The target was the YcgL domain-containing protein CWE09_05510 from Gammaproteobacteria, possibly a single domain of it. Its site combined helices, strands and loops, offering exposed leucines alongside polar and acidic side chains.

Target sequence: MLCSIYKSLNKADTYLYLPHQELFSELPQTLQQLFTPHTLVTTLKVTPERRFARFQGAELINHIEQDGYFLQLPPTQQDLLTEFKARSQPSKSE

Starting nanobody sequence: QVQLVESGGGLVQAGGSLRLSCAASGYTSSIAEMGWYRQAPGKERELVAGILVREGVTYYADSVKGRFTISRDNAKNTVYLQMNSLKPEDTAVYYCAATLGKRYRKKYWGQGTQVTVSS

In silico complex, binder last:
């Protein structure tokens, strides 16, 4: 599916994925305010197999099917710990 | 049919507190957003505070930041607005509103509850 990606200029590291045919002005008011102001980052094709830094395309598509959009929030402390453990490999490093 | 029932409004002196409640029922799909709007006489209805239900993200108008807190009871689909340090400028009819999943173009409204802050 073709999605437009918006970056919030109100809240750091916050992105909105919206199907290209959907209008920002028709989103829930709370969501519009979170992205006021915003910038359009890009429009891209999403497939279930596409990999993003913190999620897979299947997850994004599922959120859009349920909610009509996908909101990517900044990682929580728990998310950061999970990513750190995933990047930390057992090794004989110095 | 979605129904929103507000309660908790009333008359309070400046500096006082009130807690508004909004109970949602009759929805057939998940609620995506709940929020509180207010309308003073001769003014447009404005969003005061909102919550994205699944994400838990909140929004506050600048005029109420630090004084008002929106919260949600997950078990009862009830949203609350705790209003502290009330000012005469907060006097308005307060409306609960909700939107459903990907049907977010349709907004559902309660009947409103009057909040009056005397100086």

All structures and outcomes here were predicted by a model, and none was verified by measurement.

At the start, the binder's CDR1 placed Glu33 against target Pro28 and Thr30. In CDR2, Leu52 and Val57 rested on target leucines, while Arg54 paired with target Asp67. In CDR3, Tyr104 and Arg105 met target Glu22 and Glu26. Each mutant was built from, and compared with, the best design so far, called the template.

## Mutant 1: G50D, K102Y, K107H

The combination of G50D in CDR2 with K102Y and K107H in CDR3 underperformed in silico. In the template, Lys102 lay against target Asp67, while Gly50 and Lys107 only grazed target Thr30 and Gln29. The mutant could not be placed reliably, so its contacts were unknown. Removing two positive charges and adding a negative one may have suited this acidic site poorly.

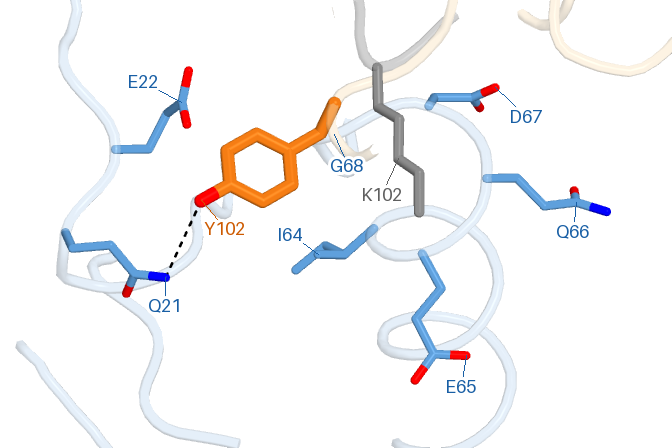
K102Y is shown with the old side chain in gray, the new one in orange, and target residues including Glu65, Gln66 and Asp67 in blue. Here and below, any dashes link polar atoms that lie close in one sampled model; a bond that most other predictions lack is treated as absent in the text.

## Mutant 2: R54Q

R54Q in CDR2 was computed to be neutral and was not kept. Arg54 had formed a salt bridge with target Asp67 and a hydrogen bond with target His63, whereas glutamine only brushed Asp67. Binder Tyr37 gained a hydrogen bond to target Gln29. Either that compensated, or the salt bridge was worth little, as is common where water competes for charges.

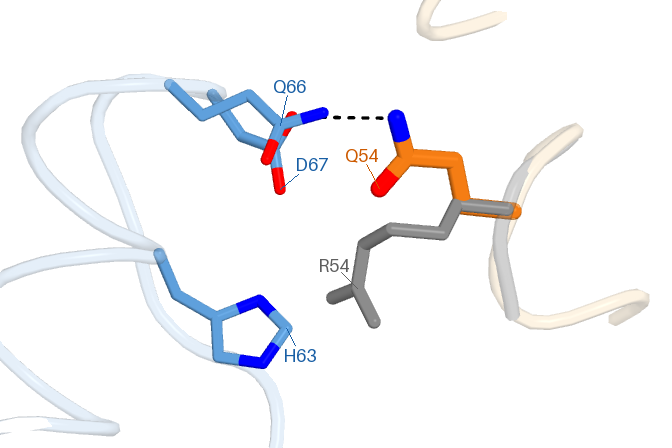
R54Q is shown with target His63, Gln66 and Asp67.

## Mutant 3: M34N

M34N in CDR1 was expected to enhance affinity, and this mutant became the template. Both methionine and the smaller, polar asparagine made only marginal contact with target Thr30, and neighboring binder Glu33 lost its hydrogen bond to that residue's backbone. The contacts did not explain the gain.

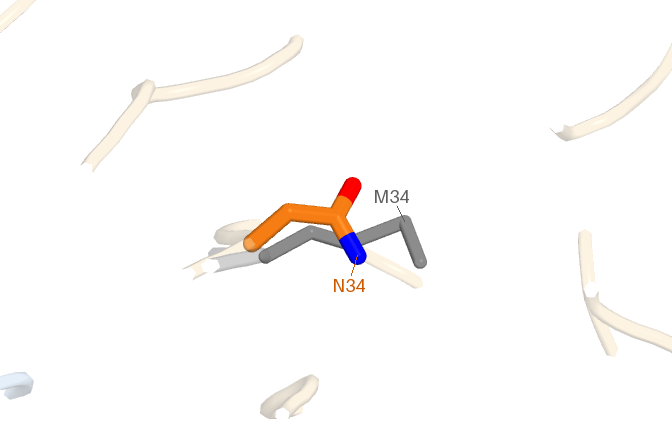
M34N is shown, with no target residue close enough to draw.

## Mutant 4: G50Q

G50Q in CDR2 was disfavored by the calculation. Where glycine had scarcely reached the target, glutamine hydrogen-bonded to the backbone of target Gln29 and Thr30 and to the Thr30 side chain. Binder Leu52 and Glu55 also gained contacts, but Glu33 lost its packing and side-chain bond with Thr30, and Glu55 left target Leu73. The glutamine probably competed with Glu33, so its new bonds came at a cost.

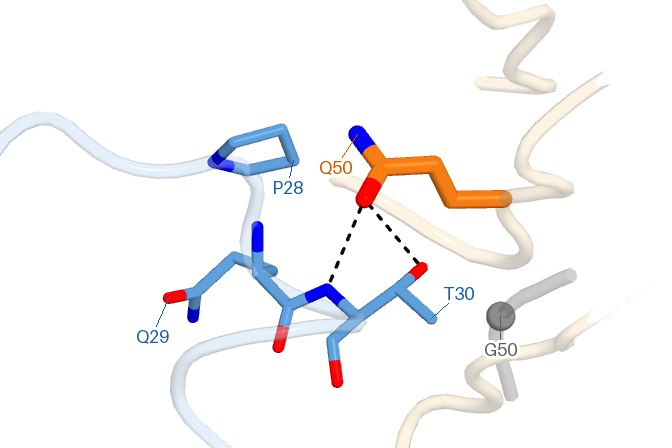
G50Q is shown with target Pro28, Gln29 and Thr30.

## Mutant 5: E33D, V57I, Y104F

E33D, V57I and Y104F, one conservative edit in each CDR, were together expected to reduce affinity. The shorter Asp33 still hydrogen-bonded to target Thr30 but no longer packed against it. Ile57 kept valine's contacts with target Leu34 and Leu73. Phe104, lacking the hydroxyl, lost the bond to target Glu22 and also the contact with target Gly68. The losses at positions 33 and 104 were plausible causes, though neither was isolated.

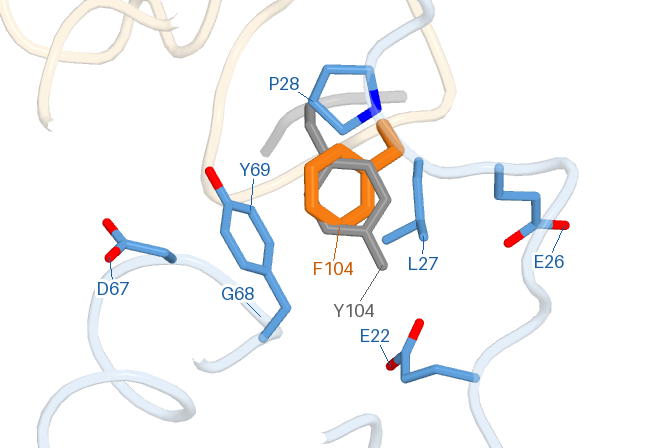
Y104F is shown among target residues including Glu22, Glu26, Pro28 and Tyr69.

## Mutant 6: Y59F

Y59F in CDR2 left predicted affinity about the same, and the template kept tyrosine. Both rings lay against target Gln33, which suggested that the hydroxyl added little here.

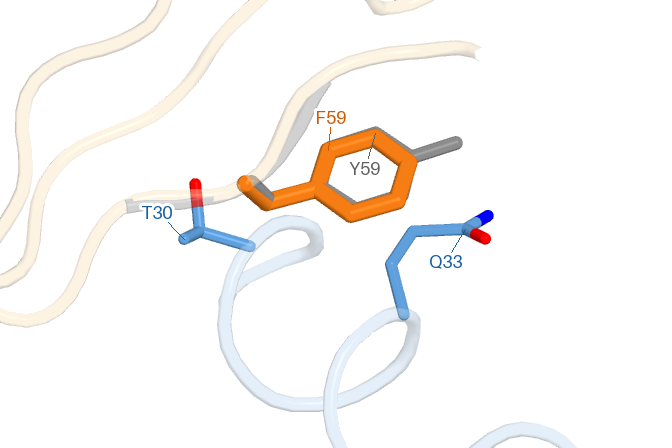
Y59F is shown with target Thr30 and Gln33.

## Mutant 7: L52F, V57L, R105W

L52F and V57L in CDR2, with R105W in CDR3, were computed to be strongly unfavorable. Leu52 had touched target Thr30, Val57 had rested on target Leu34 and Leu73, and Arg105 had formed salt bridges with target Glu22 and Glu26. No dependable binding geometry emerged for the mutant. Tryptophan could not replace the charge pairing, and the larger CDR2 side chains may have crowded the interface.

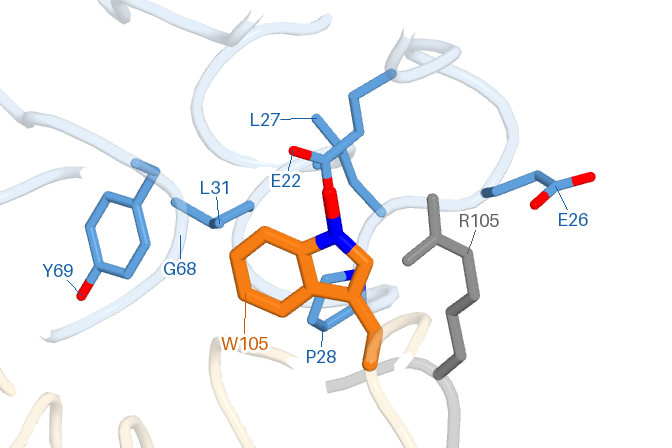
R105W is shown with target residues including Glu22, Glu26 and Leu27.

## Mutant 8: N34P

N34P in CDR1 performed on a par with the template in silico and was not adopted. Proline gave up asparagine's faint contact with target Thr30. Binder Glu33 gained bonds to the backbone of target Gln29 and Thr30, while binder Lys102 and Tyr104 lost bonds to target Gln66 and Glu22, respectively. These and other shifts may have canceled out.

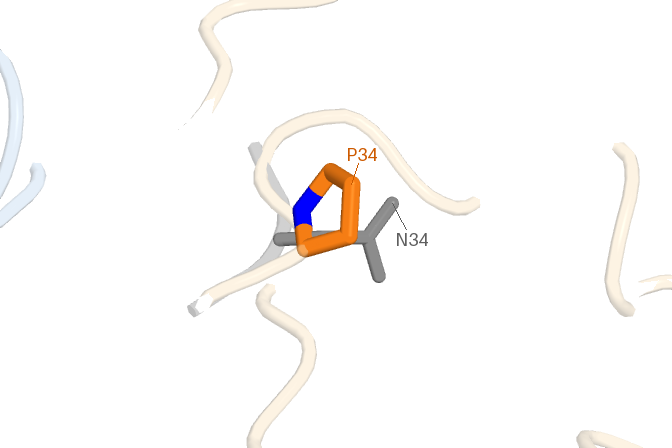
N34P is shown, with no target residue within drawing range.

## Mutant 9: V57N

V57N in CDR2 was expected to reduce affinity sharply. Valine had sat against target Leu34 and Leu73, and with asparagine the model found no convincing placement. Asparagine is similar in size, but its amide needs hydrogen-bond partners that leucine side chains cannot supply. This single edit therefore pointed to a need for a nonpolar residue here.

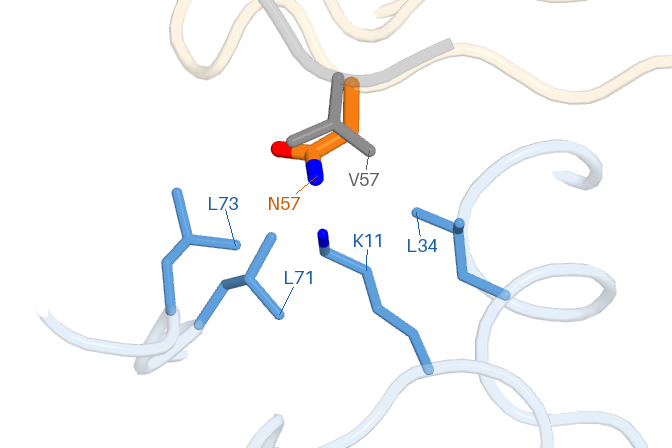
V57N is shown with target Lys11, Leu34, Leu71 and Leu73.

## Mutant 10: E55Y

E55Y in CDR2 outperformed the template in silico and was carried forward. Glutamate had lain against target Leu71 and Leu73, a poor setting for a charge. Tyrosine kept those contacts, added packing against target His63 and Tyr69, and hydrogen-bonded to His63 and the Leu71 backbone. Binder Arg54 and Tyr59 also gained packing, although binder Tyr104 lost touch with Tyr69. The ring probably suited the nonpolar surface while its hydroxyl satisfied nearby polar groups.

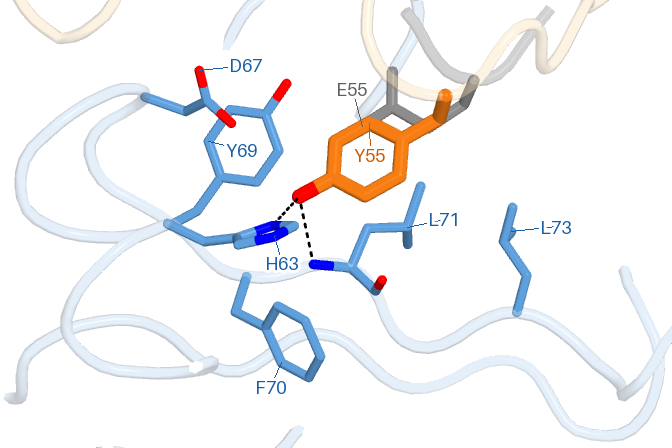
E55Y is shown with target residues including His63, Tyr69, Leu71 and Leu73.

## Mutant 11: N34M

The CDR1 reversion N34M was computed to be unfavorable, so asparagine stayed. Methionine made no lasting target contact. Binder Glu33 regained its bond to the backbone of target Thr30, while binder Tyr59 lost contact with target Leu34. The result agreed with mutant 3 and might have reflected an indirect effect on loop shape.

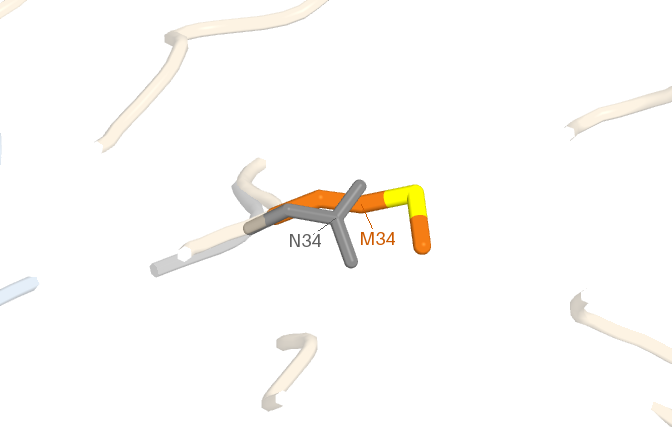
N34M is shown, with no target residue near enough to include.

## Mutant 12: R105A

R105A in CDR3 underperformed in silico. Alanine lost arginine's salt bridges to target Glu22 and Glu26 and offered no stable contact in return. Neighboring binder Tyr104 lost its hold on the same glutamates, and binder Lys102 lost its backbone bond to target Gln66. Despite gains at binder Glu33 and Leu52, the result suggested that arginine both matched the acidic patch and steadied CDR3.

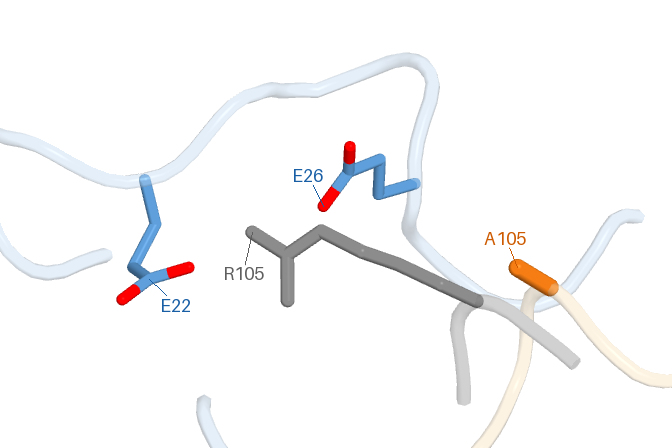
R105A is shown with target Glu22 and Glu26.

## Mutant 13: L52Y, R54Q, Y59D

The CDR2 edits L52Y, R54Q and Y59D were heavily disfavored by the calculation. In the template, Leu52 contacted target Thr30, Leu31 and Leu34, Arg54 paired with target Asp67, and Tyr59 covered target Gln33 and Leu34. The mutant's position on the target was uncertain. Since R54Q alone had been neutral on an earlier template, added bulk at 52 or a charge replacing the ring at 59 seemed likelier causes.

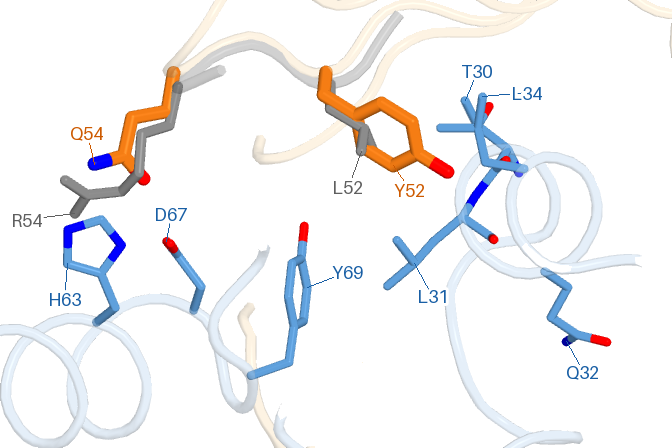
L52Y and R54Q are laid onto the earlier design's pose, with target residues including Thr30, Leu31, His63 and Asp67.

## Mutant 14: S29F, A32N, N34M

The CDR1 edits S29F, A32N and N34M were favored by the calculation, and all three entered the template. Ala32 had made no persistent contact, but Asn32 hydrogen-bonded to the backbone of target Asp67 and to target Tyr69, also packing against the latter. Neither Phe29 nor Met34 engaged the target steadily, and binder Glu33 and Tyr59 changed as in mutant 11. Because N34M alone had been unfavorable, the new amide at 32, able to donate and accept hydrogen bonds, was the most plausible contributor, but no mutant separated it from S29F.

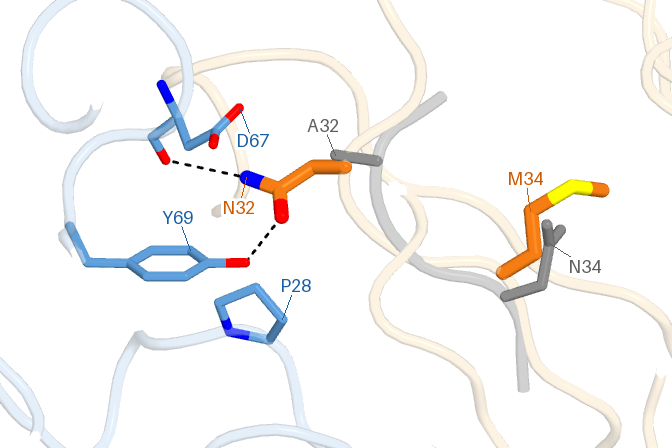
A32N and N34M are shown with target Pro28, Asp67 and Tyr69.

## Mutant 15: Y55L

Y55L in CDR2 was expected to reduce affinity. Leucine retained only the contact with target Leu71, giving up tyrosine's hydrogen bonds and its packing against target His63, Tyr69 and Leu73. Binder Tyr37 also lost its bond to target Gln29. Nonpolar character alone apparently could not replace a long ring with a polar tip.

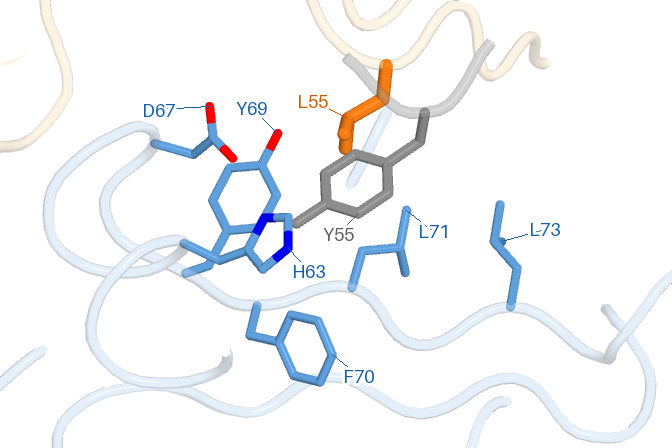
Y55L is shown with target residues including His63, Tyr69, Leu71 and Leu73.

## Mutant 16: L52Q, R54S, Y59T

Together, L52Q, R54S and Y59T in CDR2 underperformed by a wide margin in silico. The new side chains hydrogen-bonded to target Tyr69, Asp67 and Gln33, respectively. However, position 52 lost its packing against target Thr30, and position 54 lost its salt bridge and its contact with target His63. Binder Tyr55 left target Tyr69, and binder Tyr104 lost its bond to target Glu22. The new polar contacts, including a salt bridge from binder Lys102 to target Glu65, apparently could not repay those losses.

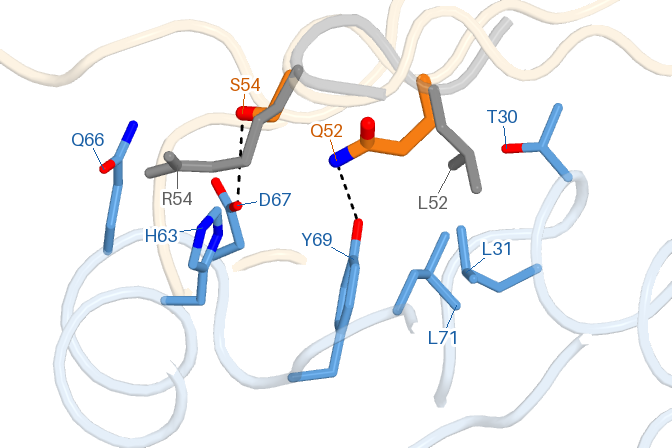
L52Q and R54S are shown with target residues including Leu31, His63, Asp67 and Tyr69.

## Mutant 17: Y55P, T99P, K106G

Y55P in CDR2, with T99P and K106G in CDR3, was computed to be highly unfavorable. Pro55 still touched target Leu71 and Leu73 but lost tyrosine's other contacts. The binder shifted, and its Asn32 lost the bond to target Asp67 and the packing against target Tyr69. Binder Thr99 and Lys106 had made little or no contact, but proline restricts a backbone and glycine loosens it, so altered loop shape may have added to the cost.

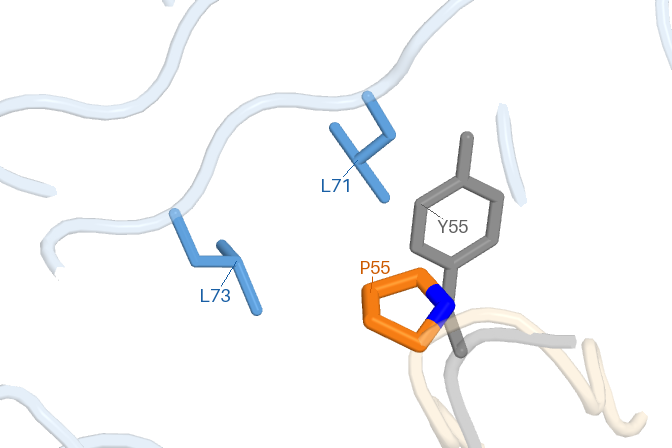
Y55P is shown with target Leu71 and Leu73, with the old binder laid onto the new pose.

## The final design and the target's preferences

The best design was mutant 14, which carried S29F, A32N and E55Y, with position 34 back at its original methionine. It far outperformed the starting nanobody in silico, and its interface was predicted with confidence.

Final sequence: QVQLVESGGGLVQAGGSLRLSCAASGYTFSINEMGWYRQAPGKERELVAGILVRYGVTYYADSVKGRFTISRDNAKNTVYLQMNSLKPEDTAVYYCAATLGKRYRKKYWGQGTQVTVSS

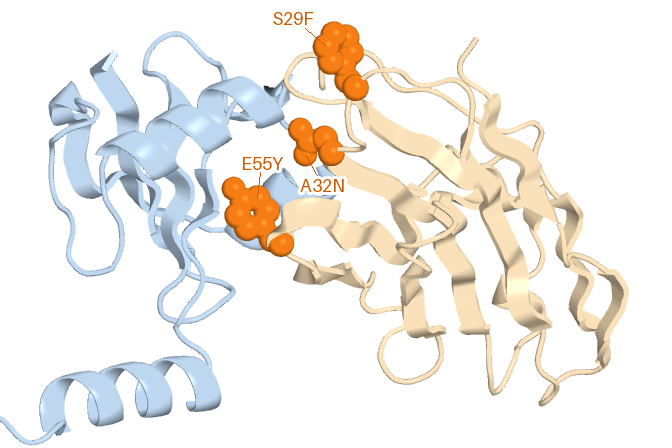
The whole final complex is shown with the target in pale blue, the binder in pale orange, and side chains that differ from the start as orange spheres.

The predictions most clearly favored three binder residues. Tyr55 supplied a ring and hydroxyl for the surface around target His63, Tyr69 and Leu71. Val57 gave target Leu34 and Leu73 a nonpolar partner, and Arg105 brought a positive charge to target Glu22 and Glu26.

With less certainty, since their edits came in groups, the predictions favored binder Asn32 bonding to target Asp67 and Tyr69, Glu33 reaching target Thr30, nonpolar Leu52 beside target Leu31, and Tyr104 offering its hydroxyl to target Glu22. Binder position 59 tolerated phenylalanine and position 54 tolerated glutamine. Asparagine was preferred to methionine at binder position 34 in single edits, but was never tried alongside Asn32.

The calculation disfavored a polar amide at 57, leucine in place of tyrosine at 55, alanine at 105 and glutamine at 50. It also disfavored combinations that enlarged Leu52, made CDR2's packing residues polar, or put prolines into CDR2 and CDR3. Overall, it tended to favor new hydrogen bonds when they came with added packing, and to disfavor them when they displaced it.